The target is the translationally-controlled tumor protein homolog of Theileria parva.

Target sequence: MKVYKDLYSNDEVCSDAYDHHDPFDNADLSSVAFEVKTSKVPKGEEDYGIGYNDEEGADQMNVDPNVEMVVDVVDKFGLQSLSLTKKDYSSYIRKYIQRLVATLQEKNPERVEPFKTTVSDFVKHVLANFEDFEFYVGESLDYEAGLVYAYYKGEEVSPRLVFLKDGLVEERY

Starting nanobody (VHH), numbered sequentially along the chain: QLQLVESGGGLVQPGGSLRLSCAASGFPFKLYVMAWVRQPHGKGLEYIATISPLGSDTYYSDSVKGRFTISRDNAKNTLYLQMNSLKPEDTAMYYCARLPIKRMDEIDYKGQGTQVTVSS

Predicted starting complex, target first:
Amino acid sequence: MKVYKDLYSNDEVCSDAYDHHDPFDNADLSSVAFEVKTSKVPKGEEDYGIGYNDEEGADQMNVDPNVEMVVDVVDKFGLQSLSLTKKDYSSYIRKYIQRLVATLQEKNPERVEPFKTTVSDFVKHVLANFEDFEFYVGESLDYEAGLVYAYYKGEEVSPRLVFLKDGLVEERY
Amino acid sequence: QLQLVESGGGLVQPGGSLRLSCAASGFPFKLYVMAWVRQPHGKGLEYIATISPLGSDTYYSDSVKGRFTISRDNAKNTLYLQMNSLKPEDTAMYYCARLPIKRMDEIDYKGQGTQVTVSS
């Protein structure tokens, strides 16, 4: 089992338990990003078919629990919603890509030019469709680290999540 | 416990300045769009300024644009409003407000307010 951690925050944000797809159905972007399909699940996925029992004390146990439905990946990894405007994102992404390029130049310089070429197209896609995106940050709330990009494909009721690969580290467990 | 606590209000002459502060606690302040709203006596709430989580994007009502400046310090969980060139019509109760993550056209929490009175 592989866990994907944010390169800078060390937050766990995804794992290989979720199948990877081409981001936005665009194979040309697959060198910099992957997409996962999420599902809505009950929070905690515990059995909450707790029996109704009027005789268990002063207060009645409620057999109709308020079942909170959550996005599986978001709940599993503690991802936190972030309200970003297009200006916030534009400022953020310039700094983040500069930071990634600096890291790549030091650790894997042959990756730099392929990354810069393709990530530019990724960012253009996000900016052109900005109103379709929601954003998450890892559990530590470090919004200077990588973001998780969310959008709804077609009529799906659970979002697709997109991750920039060069901002992640794989750890086998 | 979620709290928004405003301070810095008071009595000031026309043309004067005030700086309002709002201390936030009990929620991850840096993730939210924050706002200043005001309520003149006997009237409804007026949205006067908003600021995005990273501070890159601000909006002002026409009534305060050019005179008021909203800012935030995410390290201190504090929202600010610098009010310059104050006019008698700026007299109101001023509230710090949080907008929902996904519905930035609503207020989901508002503080107790601080009174600003502009009078000669």

All structures and binding effects described here are computed predictions, not measurements.

## Variant 1: L31W

L31W enlarges a hydrophobic residue in the binder's CDR1 loop. The starting design has no reliable docked position, so L31 has no assignable contacts. The mutation is predicted to be neutral, leaving the placement just as uncertain, and is dropped.

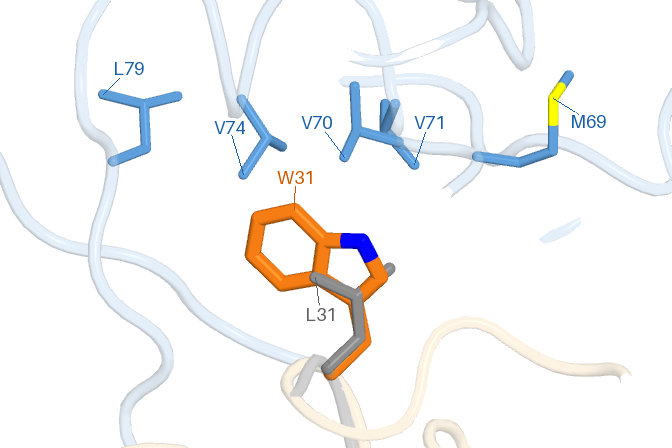
L31W near target M69, V70, V71, V74 and L79, with the old binder overlaid on the new pose (old side chain gray, new orange, target residues blue). The close-ups each come from a single predicted structure, whose polar contacts are dashed; only those that persist from model to model count as bonds in the text.

## Variant 2: S52H+P53N

S52H+P53N changes neighboring CDR2 residues, neither with a defined partner. No improvement is computed. The binder still finds no convincing position, and the starting sequence remains the working design.

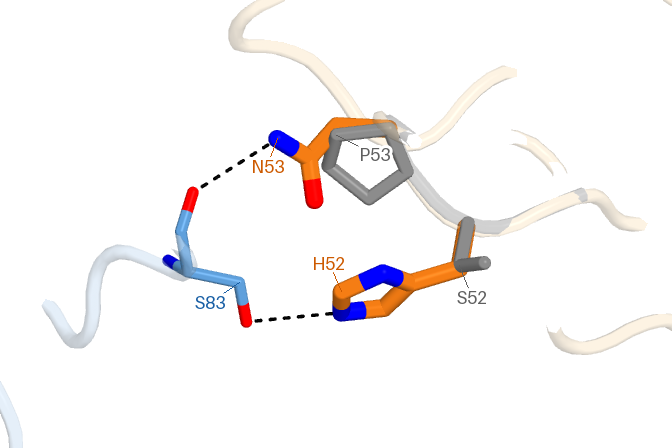
S52H+P53N near target S83, with the old binder overlaid on the new pose.

## Variant 3: P53T

P53T replaces only the proline, which has no established contacts. It is predicted to be strongly beneficial and enters the working design. Binder T53 hydrogen-bonds to the backbone of target S83, while its own backbone bonds to D88 in a target helix. These bonds plausibly help settle a previously unanchored CDR2.

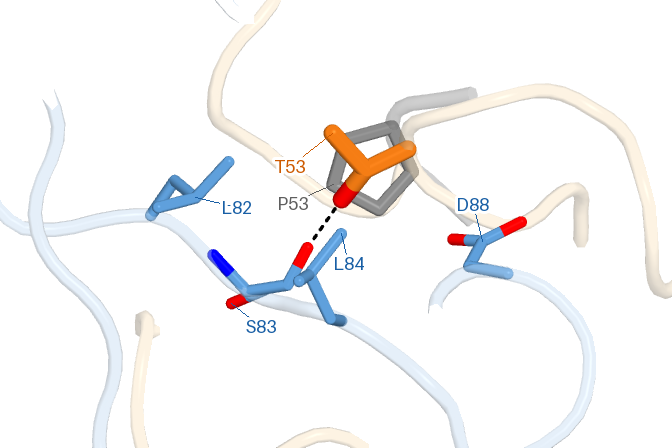
P53T with target L82, S83, L84 and D88.

## Variant 4: S52T

S52T adds a methyl group to a serine that hydrogen-bonds to target D88. The change is computed to be strongly unfavorable. T52 keeps that bond and rests against target T85, but the backbones of binder T53 and L54 lose their bonds to D88. With these neighbors, the branched side chain appears to displace the loop.

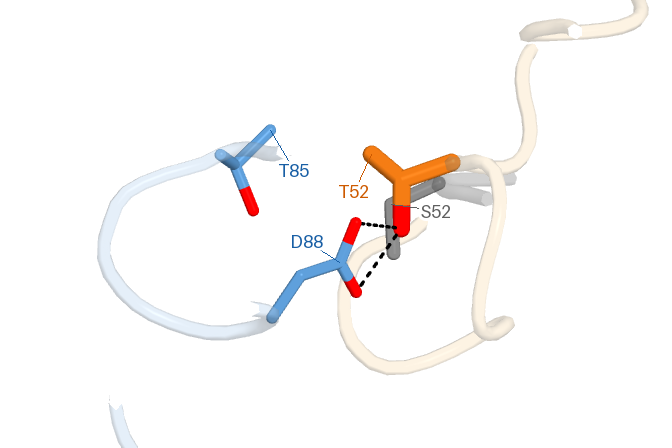
S52T with target T85 and D88.

## Variant 5: K30F

K30F replaces a lysine that lies against target L141 and Y143 and hydrogen-bonds to the L141 backbone. The predicted effect is neutral, and lysine stays. F30 extends the packing to target L82 and V137, which may offset the loss of the lysine's bond and others, including that between binder N74 and target Y143.

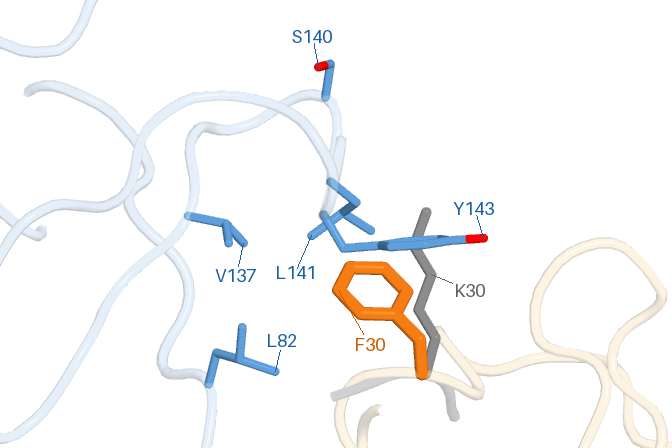
K30F with target L82, V137, S140, L141 and Y143.

## Variant 6: L31I+S56Y

L31I+S56Y alters both CDR1 and CDR2. Binder L31 contacts target L82 and shares a backbone hydrogen bond with S83; binder S56 touches target K87 and hydrogen-bonds to D88. The pair is computed to make little difference and is not kept.

I31 retains L82 but loses the backbone bond, while Y56 gives up the side-chain bond to D88, reaches target S91 and bonds to K95. Gains and losses may cancel, although the individual effects cannot be separated.

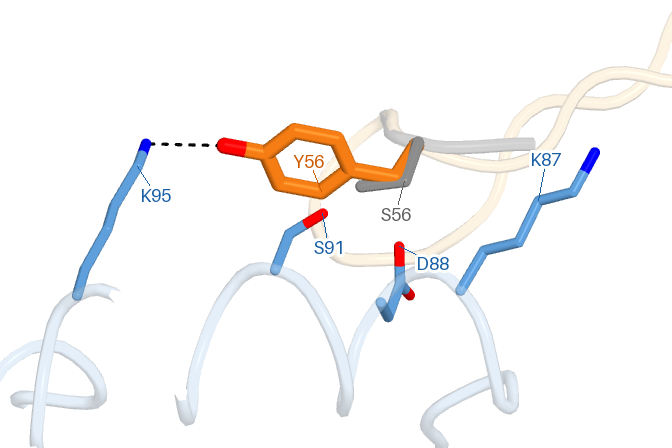
S56Y with target K87, D88, S91 and K95.

## Variant 7: M104A

M104A shortens a CDR3 methionine that only grazes target S83. It is predicted to be deleterious. A104 makes no persistent contact, binder I101 leaves target L82, and binder L31 loses its backbone bond to S83. The methionine's own contact hardly explains the penalty, so its bulk may support the interface indirectly.

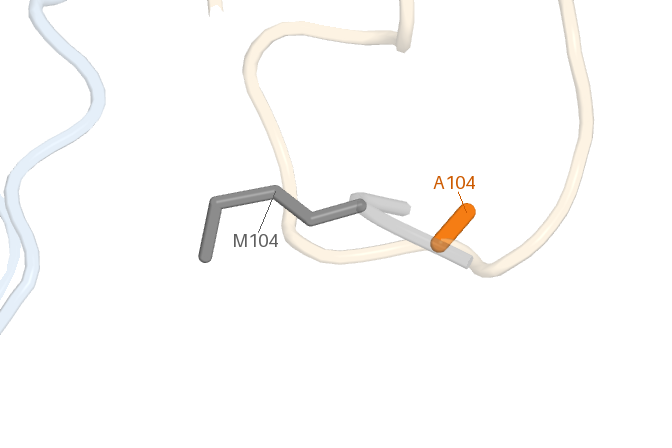
M104A, with the old binder overlaid on the new pose and no target residue close enough to draw.

## Variant 8: G55L+M104Y

G55L+M104Y enlarges binder residues with only marginal contacts, G55 to target D88 and M104 to target S83. The combination is computed to be slightly favorable, and both mutations join P53T in the working design.

L55 lies along target K87, D88 and S91 and makes a backbone bond to D88, although binder T53 and L54 lose theirs. Y104 merely brushes target S83, L84 and T85. Added packing on the helix is a plausible contributor, but neither mutation is tested alone.

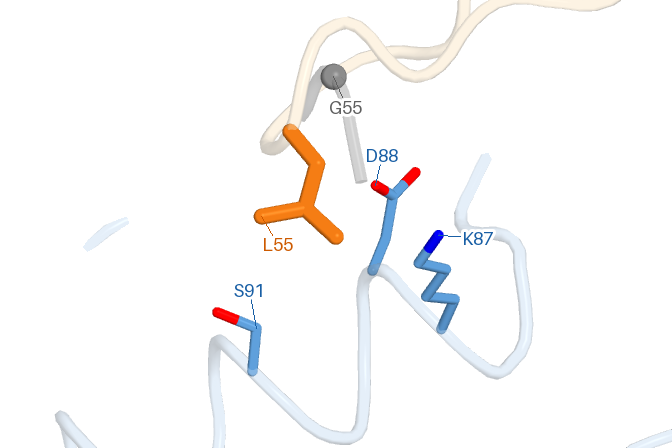
G55L with target K87, D88 and S91.

## Variant 9: T53P

T53P restores proline where threonine now contacts target L82 and S83 and hydrogen-bonds to D88 and the S83 backbone. The reversion is predicted to be neutral, and T53 is retained. P53 preserves the packing and makes a backbone bond to target Y143, while the backbones of binder L54 and S56 engage D88. Threonine's bonds seem dispensable once L55 and Y104 are present.

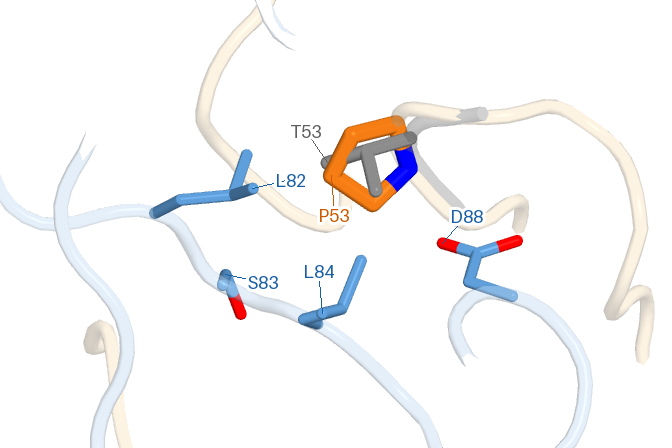
T53P with target L82, S83, L84 and D88.

## Variant 10: K30L

K30L replaces the lysine that bonds to the target L141 backbone and covers L141 and Y143. The computed effect is unfavorable. L30 touches only Y143, and binder L31 loses contact with target V137 and Y143. Leucine probably offers neither lysine's polar reach nor the broad surface that compensates in phenylalanine.

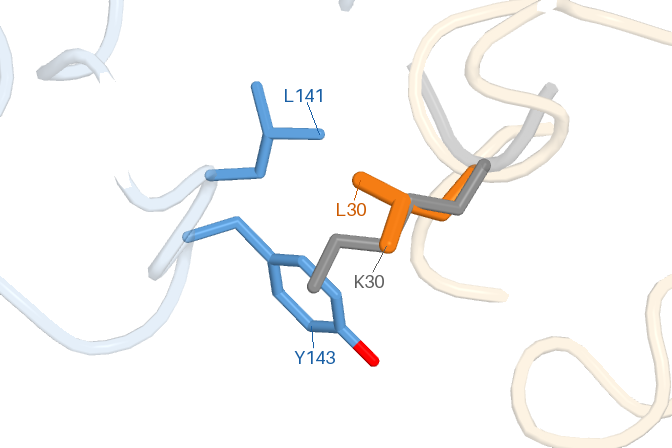
K30L with target L141 and Y143.

## Variant 11: D57W

D57W substitutes tryptophan for an aspartate that forms a salt bridge with target K87. A strongly deleterious effect is predicted. W57 still touches K87 but cannot pair with its charge, and binder T53 loses its bond to target D88. The missing charge and added bulk probably both contribute.

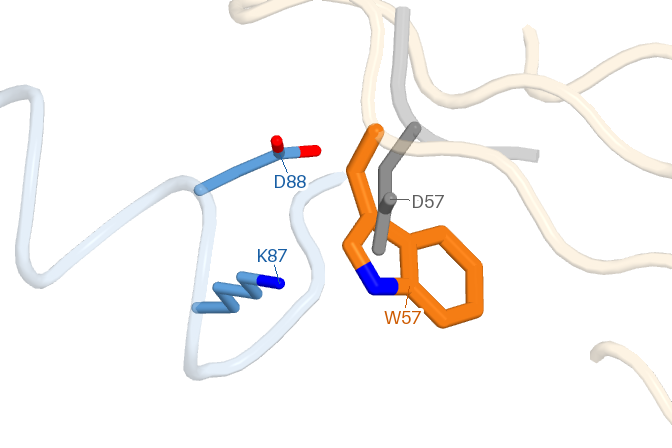
D57W with target K87 and D88.

## Variant 12: S52M

S52M removes the hydroxyl that bonds to target D88. This variant is computed to be strongly unfavorable. M52 only skims target T85 and D88, and binder D57 now sits close to the similarly charged D88. The likely cost is a lost hydrogen bond compounded by repulsion.

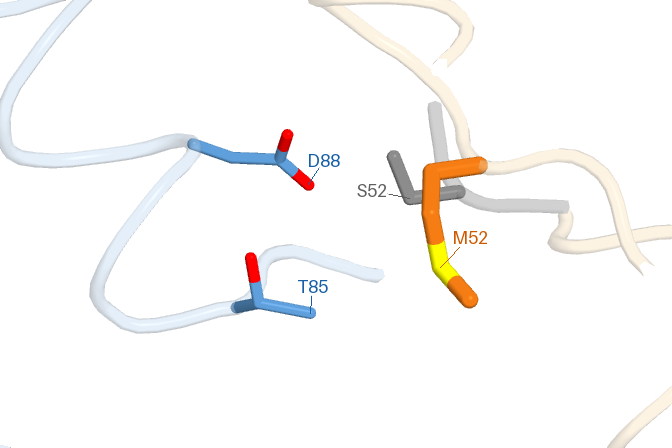
S52M with target T85 and D88.

## Variant 13: K102Y

K102Y replaces a CDR3 lysine that hydrogen-bonds to the backbones of target E131 and F133 and rests on E134. It is predicted to be strongly deleterious. Y102 keeps only the E134 contact, suggesting that this site needs a flexible ammonium group able to bridge backbone carbonyls.

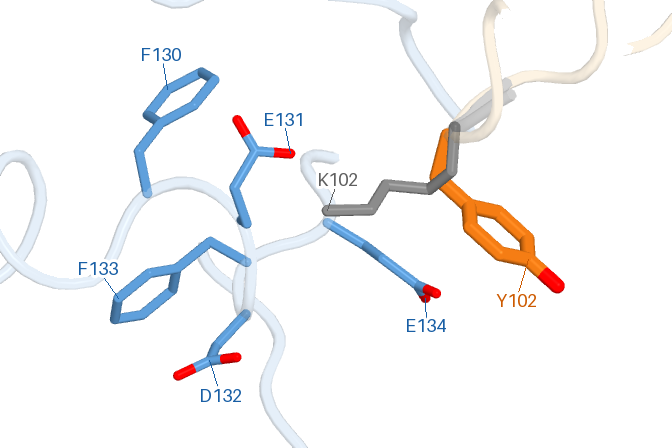
K102Y with target F130, E131, D132, F133 and E134.

## Variant 14: D57Q

D57Q exchanges the salt-bridge partner of target K87 for an uncharged amide. The result is computed to be unfavorable, though less so than tryptophan. Q57 contacts and hydrogen-bonds to K87, but binder T53 and L55 lose bonds to target D88. A neutral hydrogen bond appears to replace the charge pair only partly.

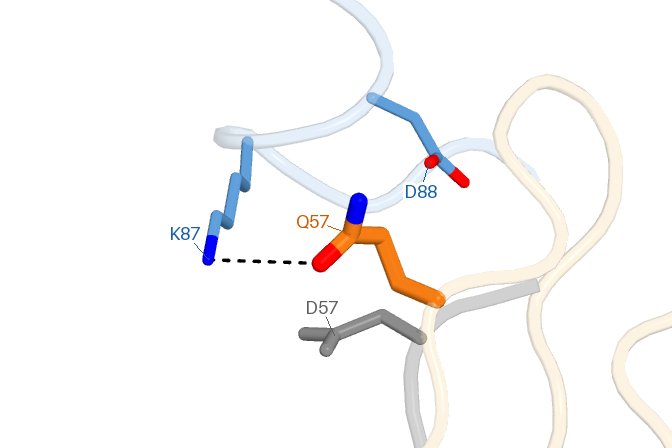
D57Q with target K87 and D88.

## Variant 15: S52T

S52T is now made in a working design carrying L55 and Y104, where the serine still bonds to target D88. Here it is predicted to be slightly beneficial and is kept.

T52 preserves the bond and no other contacts change, so the contacts do not explain the gain. The binder T53 and L54 backbone bonds lost in variant 4 are already absent, which may be why the earlier penalty disappears.

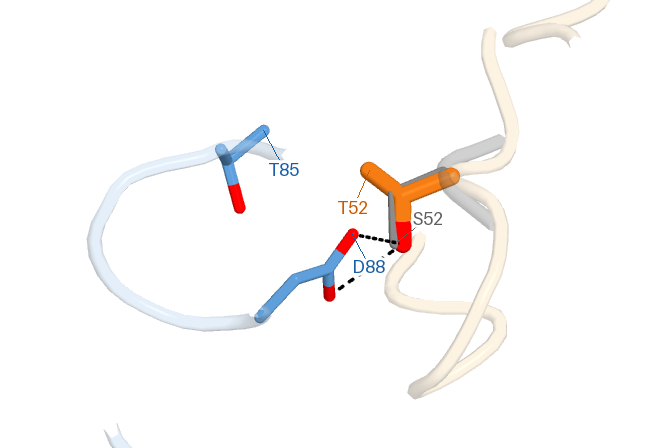
S52T with target T85 and D88.

## Variant 16: L55K

L55K puts a positive charge where leucine covers target K87, D88 and S91 and makes a backbone bond to D88. The mutation is computed to be strongly unfavorable. K55 retains only a glancing contact with D88, and binder L31 separates from target L141 and Y143. Lost helix packing is the likely cause, perhaps with repulsion from K87.

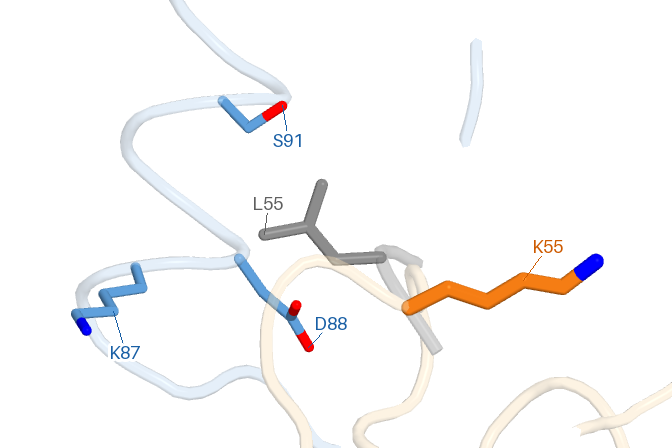
L55K with target K87, D88 and S91.

## Final design and target preferences

The best design carries S52T+P53T+G55L+M104Y. It is computed to be far more favorable than the start and has a confidently predicted interface.

Final sequence: QLQLVESGGGLVQPGGSLRLSCAASGFPFKLYVMAWVRQPHGKGLEYIATITTLLSDTYYSDSVKGRFTISRDNAKNTLYLQMNSLKPEDTAMYYCARLPIKRYDEIDYKGQGTQVTVSS

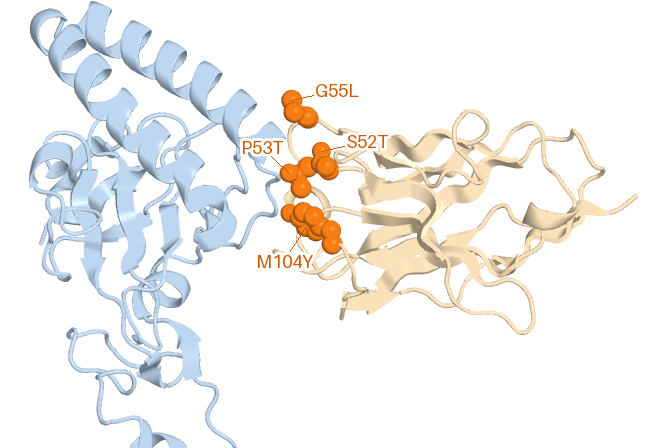
The whole final complex, with the target pale blue, the binder pale orange and the side chains of S52T+P53T+G55L+M104Y as orange spheres.

The predictions favor a CDR2 that complements target K87 and D88: a small hydroxyl residue at binder position 52, an acid at 57, and leucines at 54 and 55 against the helix. Threonine at 53 links target S83 and D88, although proline does about as well in a later background. The choice between serine and threonine at 52 also depends on the surrounding sequence.

In CDR1, they favor lysine or phenylalanine at 30 against target L141 and Y143, with binder L31 covering the hydrophobic patch that includes target L82 and V137. In CDR3, they favor lysine at 102 for the target E131 and F133 backbones, and a large residue at 104.

The changes predicted to weaken binding, and so to avoid, are leucine at binder position 30, methionine at 52, lysine at 55, alanine at 104, and loss of the charged side chain at 57 or 102.